# Fitting a Three-Helix Minibinder to a Bacterial Acetyltransferase

The target is a bacterial acetyltransferase of the ribosomal protein N-acetylase type, possibly one domain of a longer protein. Such enzymes move an acetyl group from acetyl-CoA onto another molecule.

Target sequence: MLIPQLSTPRLILRAFNQQDFDAYADMCGNPEVVRYIGYGKPLSREESWRNLAMMLGHWQLRGYGMWAVEEKSSGEMIGRIGYWQPEDWPGLEIGWSLRRQFWGLGYATEGAKAAMAYGFENWGITELISLIRPENQASRRVAEKLGEKLQSAIALLGAEALVYSITKEDFNLG

The binder is a 72-residue minibinder made of three helices and a short C-terminal tail.

Starting design: LTEEELKKLEDIVKELKEFFKDQKEVYKDEGDRSPHYRIIKETFKYLMKESKKVKTSEELKKFISEAEDFLI

Whether a swap strengthens, weakens or leaves binding alone is judged by computation, and the structures are computed too; nothing here is measured.

In the starting model, helices 1 and 2 sit over the target loop from Arg100 to Gly106. Binder Phe19 packs against Trp103 and Gly104, Val26 and Tyr27 cover the Arg100 and Gln101 stretch, and His36, Ile39 and Ile40 gather around Leu105. Helix 3 faces a target helix carrying Arg141, Val142 and Lys145. Each step below tests one or two swaps on the running best, which at first is this design.

## Helix 3 and the C-terminal tail

The first step joins p.Phe70Leu + p.Ile72Gln. Phe70, near the end of helix 3, only grazes target Gly104, while Ile72, in the tail, packs on Arg141 and Val142. All told, the double variant is predicted to bind the target much more weakly, so the running best stays. The model settles on no reliable placement for the new side chains, and the pair cannot show which swap does the harm.

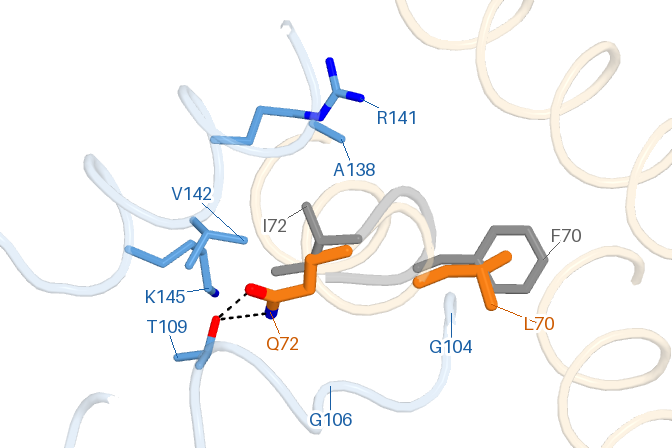
Close-up of p.Phe70Leu + p.Ile72Gln, with the old side chains in gray, the new ones in orange and target residues including Gly104, Arg141 and Val142 in blue. These views use one predicted model apiece and draw its polar contacts as dashes; a bond that most other predictions lack is treated as absent in the text.

Next is p.Leu71Met. Leu71 lies on helix 3 and packs on target Arg141. As far as binding the target goes, the swap is predicted to be detrimental, and the running best is kept. Methionine is also nonpolar, but the new pose is too uncertain to say what it touches or why it falls short.

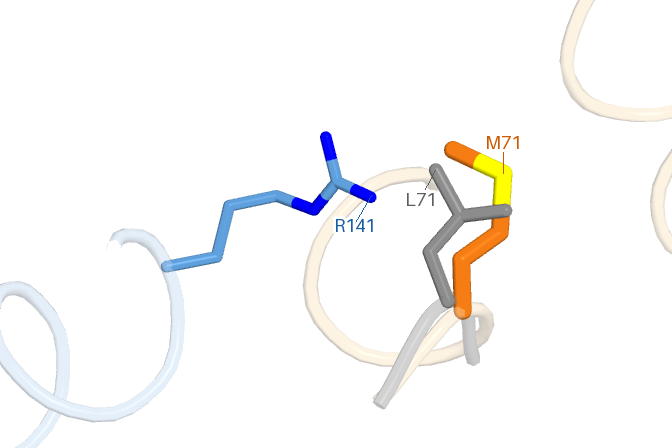
Close-up of p.Leu71Met beside target Arg141.

## Helices 2 and 1 along the target loop

This step is p.Thr43Arg, on helix 2. Thr43 has no lasting contact with the target. For this binder, the swap is predicted to be binding-neutral, and the running best does not change. The arginine finds no lasting partner either, which probably explains the flat result: a charge with nothing to pair with has little to offer.

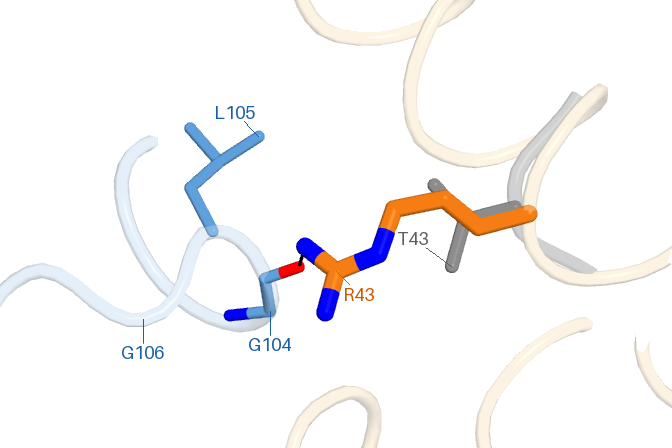
Close-up of p.Thr43Arg, with target Gly104, Leu105 and Gly106 drawn.

On helix 1, the next swap is p.Tyr27His. The tyrosine side chain hydrogen-bonds to the backbone of target Gln101 and packs on that residue. The histidine binder is predicted to bind as strongly as the running best, which is retained. Histidine still packs on Gln101 but loses the hydrogen bond, and Gln23 and Ile40 lose contacts nearby. The surviving packing, perhaps helped by a ring at this position, may be enough; the contacts alone do not show why the losses cost so little.

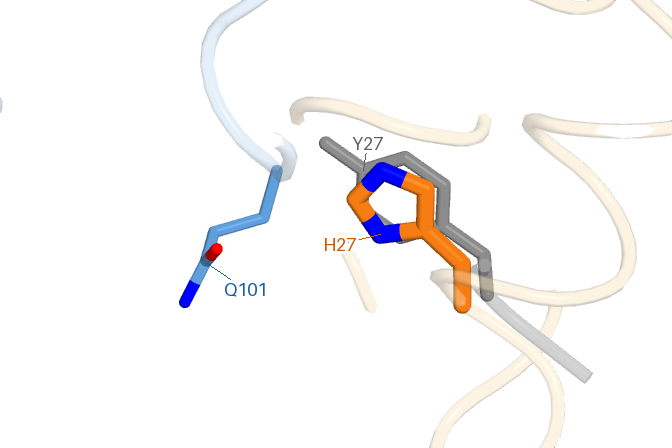
Close-up of p.Tyr27His next to target Gln101.

Back on helix 2, the swap is p.His36Leu. His36 hydrogen-bonds to target Glu71 and packs on Glu71, Phe102 and Leu105. Evaluated for its effect on binding, p.His36Leu draws a strongly unfavorable prediction, and the running best stands. No trustworthy pose emerges, but leucine's side chain cannot hydrogen-bond to Glu71, a likely part of the cost.

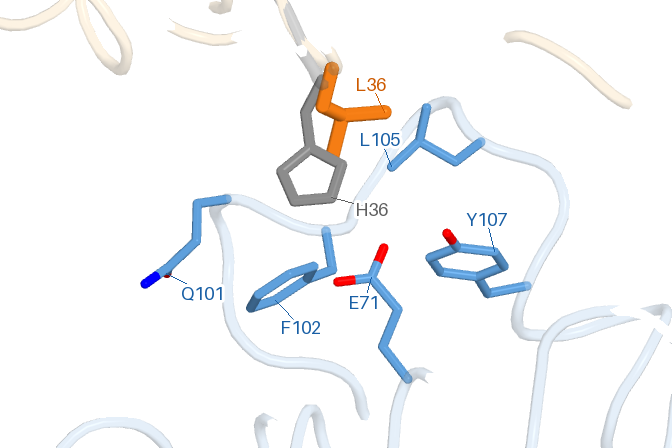
Close-up of p.His36Leu, laid onto the earlier design's pose, with target Glu71, Phe102 and Leu105 among the residues drawn.

## Between Arg141 and Lys145, by way of Arg100

Position 71 returns with p.Leu71Gln, again replacing the leucine that packs on target Arg141. All told, this variant is predicted to bind the target far more weakly, and it is not carried forward. Its new contacts cannot be read with confidence. Glutamine is polar where leucine is greasy, so lost nonpolar packing is the likely trouble.

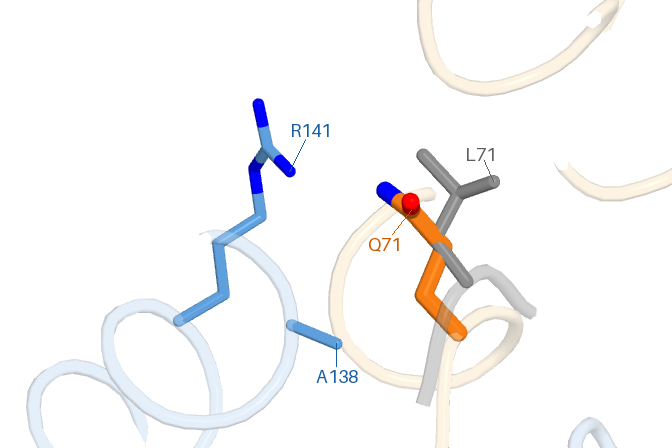
Close-up of p.Leu71Gln, with target Ala138 and Arg141 drawn.

On helix 1, p.Val26Asp replaces a valine that packs on target Arg100 and Gln101. As far as binding the target goes, the swap is predicted to be severely detrimental, so the running best holds. An acid near Arg100 sounds attractive, yet the model gives no dependable pose in which the two pair. The loss of valine's nonpolar surface probably matters more.

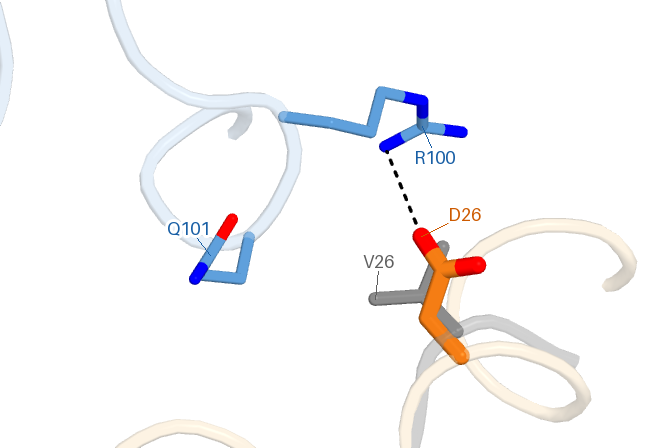
Close-up of p.Val26Asp near target Arg100 and Gln101.

The next step combines p.Ser65Asn + p.Asp69Ser on helix 3. Ser65 hydrogen-bonds to target Lys145, and Asp69 forms a salt bridge with the same lysine. For this binder, the pair is predicted to hinder binding greatly, and the running best remains. The pose is unclear, but the pair does remove a negative charge facing a positive one, a plausible cause. The two swaps' shares cannot be separated.

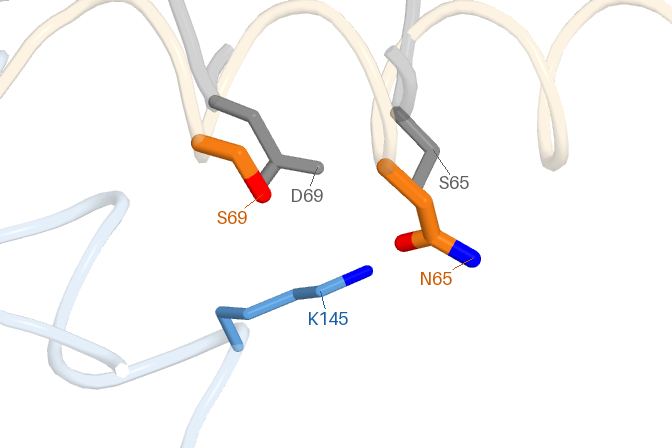
Close-up of p.Ser65Asn + p.Asp69Ser at target Lys145.

In the tail, p.Ile72Asp replaces the isoleucine that packs on target Arg141 and Val142. The aspartate binder is predicted to bind more weakly than the running best, which is kept. That is surprising on paper: Asp72 gains a hydrogen bond to Thr109 and a salt bridge with Lys145, and packs on Val142 and Lys145. Some packing by Tyr27 and His36 disappears, but the contacts do not clearly explain the result.

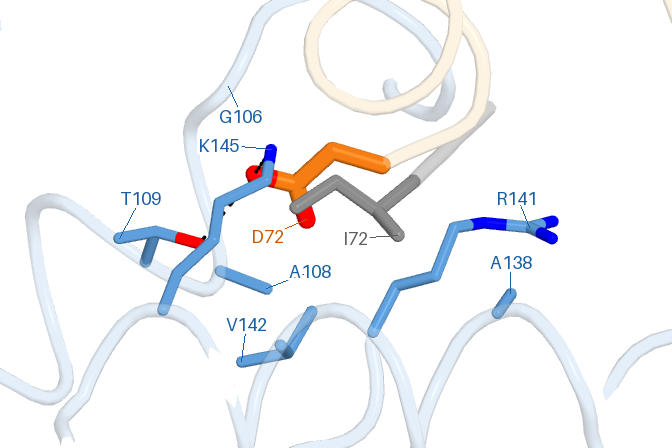
Close-up of p.Ile72Asp, with target Thr109, Val142 and Lys145 among the residues drawn.

## Leu105, the tail and the Gln101 edge

On helix 2, the swap is p.Ile39Phe. Ile39 packs on target Leu105. Evaluated for its effect on binding, p.Ile39Phe gets a neutral prediction, leaving the running best in place. Phenylalanine packs on Leu105 as well, so one nonpolar side chain seems to stand in for another, even as Tyr27 and His36 lose some packing.

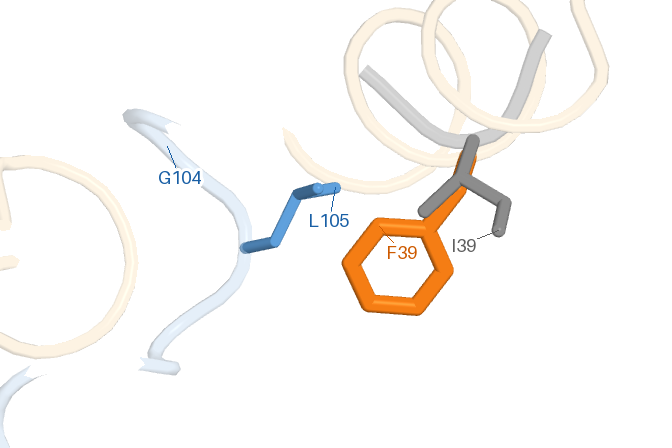
Close-up of p.Ile39Phe against target Gly104 and Leu105.

This step joins p.Ser65Asp + p.Ile72Gln. Ser65 hydrogen-bonds to target Lys145, and Ile72 packs on Arg141 and Val142. All told, the double variant is predicted to bind the target more strongly, and it becomes the new running best. Asp65 now forms a salt bridge with Lys145, and its backbone hydrogen-bonds to that residue. Gln72 hydrogen-bonds to Thr109, including its backbone, packs on Gly106 and Val142, and shares a backbone-to-backbone hydrogen bond with Gly104. Opposite charges at Lys145 are a likely help, though the pair leaves each swap's share open.

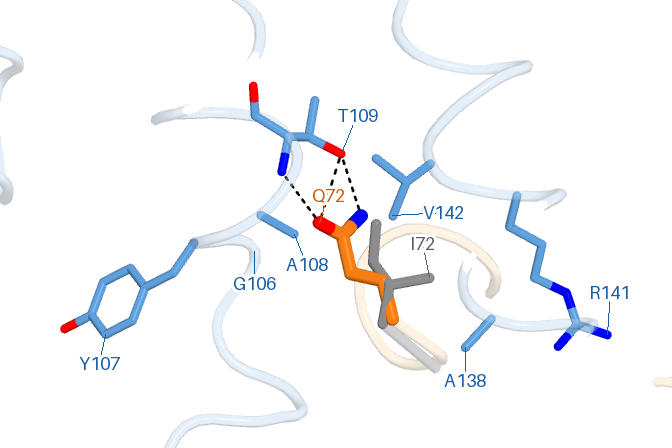
Close-up of the p.Ile72Gln swap, with target Gly106, Thr109 and Val142 among the residues drawn.

From there, the next step is p.Tyr27Asn + p.Gln72Val. Tyr27 hydrogen-bonds to the backbone of target Gln101, and Gln72 has the contacts just described. As far as binding the target goes, the pair is predicted to be heavily detrimental, and the running best stays. Asn27 keeps no lasting target contact, while Val72 packs on Arg141 and Val142 but cannot make glutamine's side-chain hydrogen bonds. Both losses may count; the step does not divide the blame.

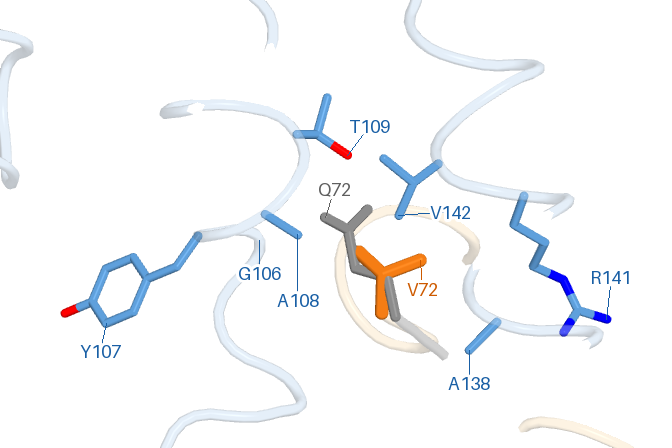
Close-up of the p.Gln72Val swap, with target Thr109, Arg141 and Val142 among the residues drawn.

## The Arg100 edge and the turn back to helix 3

On helix 1, the swap is p.Gln23Arg. Gln23 hydrogen-bonds to target Arg100 and to the backbone of Trp103. For this binder, the swap is predicted to help binding, and it joins the running best. Arg23 hydrogen-bonds to the backbones of Arg100 and Trp103 and packs on Trp103. It also sits near the like charge of Arg100, but neighboring binder Asp22 now forms a salt bridge with Arg100, which may offset that repulsion.

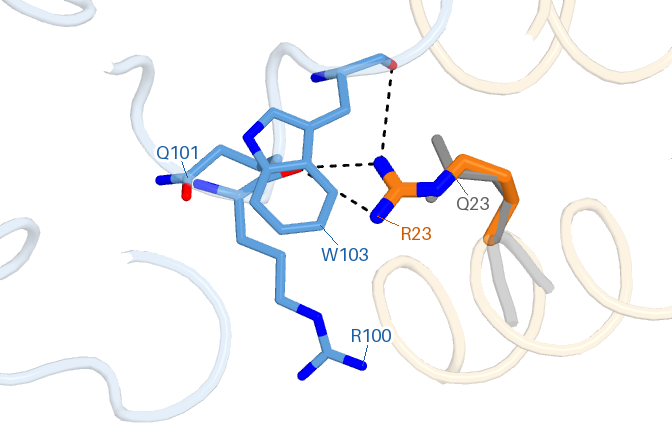
Close-up of p.Gln23Arg with target Arg100, Gln101 and Trp103.

On helix 3, p.Asp65Glu replaces the aspartate that pairs with target Lys145. The glutamate binder is predicted to bind more weakly than the running best, which is retained. Glu65 holds no lasting target contact. The charge is unchanged and only the side chain is longer, so size probably decides whether this acid fits.

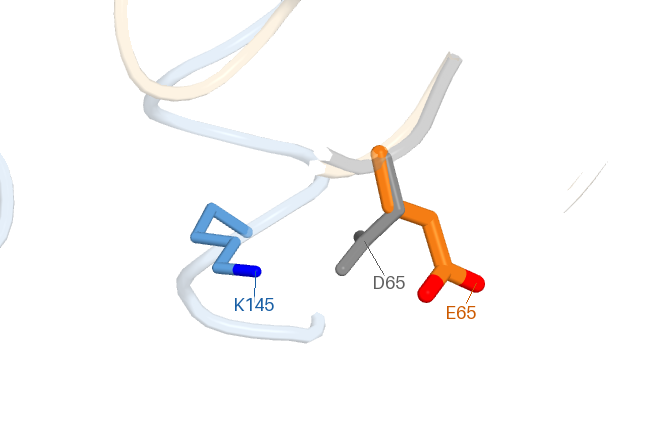
Close-up of p.Asp65Glu at target Lys145.

The next step pairs p.Phe19Trp + p.Ile40Thr. Phe19, on helix 1, packs on target Trp103 and Gly104; Ile40, on helix 2, packs on Leu105. Evaluated together, the swaps draw a strongly unfavorable prediction, and neither is kept. Trp19 just brushes Gly104 and Thr40 just brushes Leu105, while Ile39 also loses its packing on Leu105. Thinner nonpolar packing is the likely reason, with the two contributions unresolved.

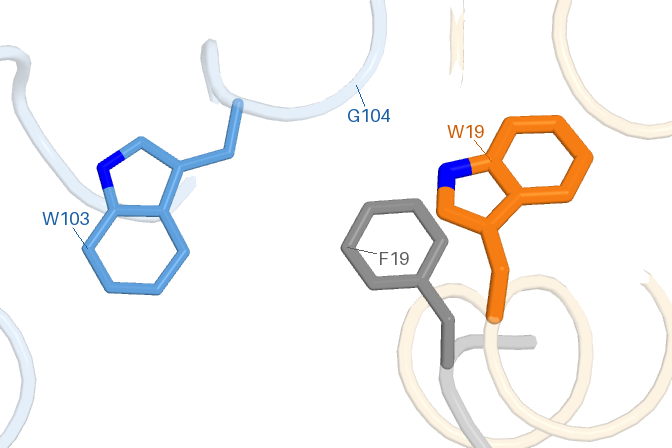
Close-up of the p.Phe19Trp swap against target Trp103 and Gly104.

Position 19 is tested alone with p.Phe19Asn, removing the same packing on target Trp103 and Gly104. All told, this variant is predicted to bind the target far more weakly, so the running best remains. The new pose is unreliable, but a small polar side chain is a poor replacement for a large aromatic one in a packing role.

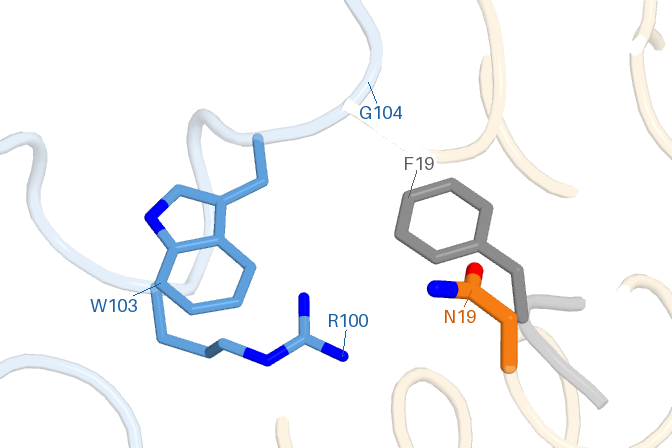
Close-up of p.Phe19Asn, with target Arg100, Trp103 and Gly104 drawn.

Now p.Phe70Leu comes back, alone, on a running best that already carries Asp65, Gln72 and Arg23. Phe70 still only grazes target Gly104. As far as binding the target goes, the swap is predicted to be beneficial, and it enters the running best. Leu70 packs on Gly104, although Phe19 and Arg23 lose packing on Trp103 and Ile39 loses its packing on Leu105. The smaller side chain may suit the space beside glycine better.

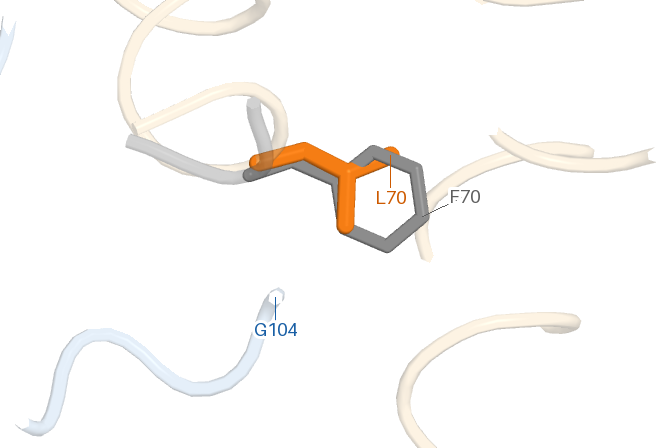
Close-up of p.Phe70Leu beside target Gly104.

## The finished interface and what the target wants

The overall best design is the starting one with p.Gln23Arg + p.Ser65Asp + p.Phe70Leu + p.Ile72Gln, and it is predicted to bind much more strongly than the start.

Final design: LTEEELKKLEDIVKELKEFFKDRKEVYKDEGDRSPHYRIIKETFKYLMKESKKVKTSEELKKFIDEAEDLLQ

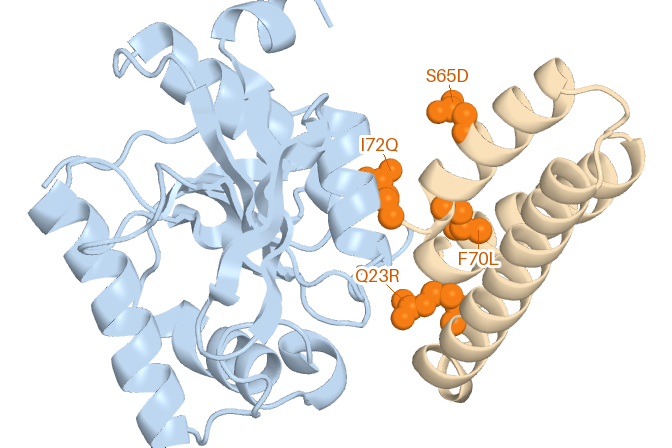
The whole final complex, with the target in pale blue, the binder in pale orange and the side chains that differ from the start as orange spheres.

The predictions favor a binder that meets this target with two kinds of chemistry. Around the loop from Arg100 to Leu105, they favor nonpolar side chains at positions 19 and 26: phenylalanine at 19 and valine at 26 outdo the polar or charged replacements tried. Position 39 accepts isoleucine or phenylalanine. Position 40 probably wants a nonpolar residue too, but its only test came with another swap. Position 36 favors histidine over leucine, position 27 tolerates tyrosine or histidine, and arginine does well at 23, beside Asp22.

Facing the target helix, leucine at 71 is preferred over both methionine and glutamine. At 65, aspartate beats glutamate, so an acid alone is not enough; its length matters. Keeping Asp69 opposite Lys145 looks sensible, though it was only tested in a pair. In the tail, glutamine at 72 belongs to the best design, but every test of it involved a second swap, and aspartate there fares worse than isoleucine despite its promising contacts.

What to avoid is trading nonpolar packing for polarity, or assuming that any added charge will pay. Context matters as well: leucine at 70 and glutamine at 72 appear together in a poor early variant and again in the best design, where Arg23 and Asp65 accompany them. A swap that fails in one background may deserve another look in a different one.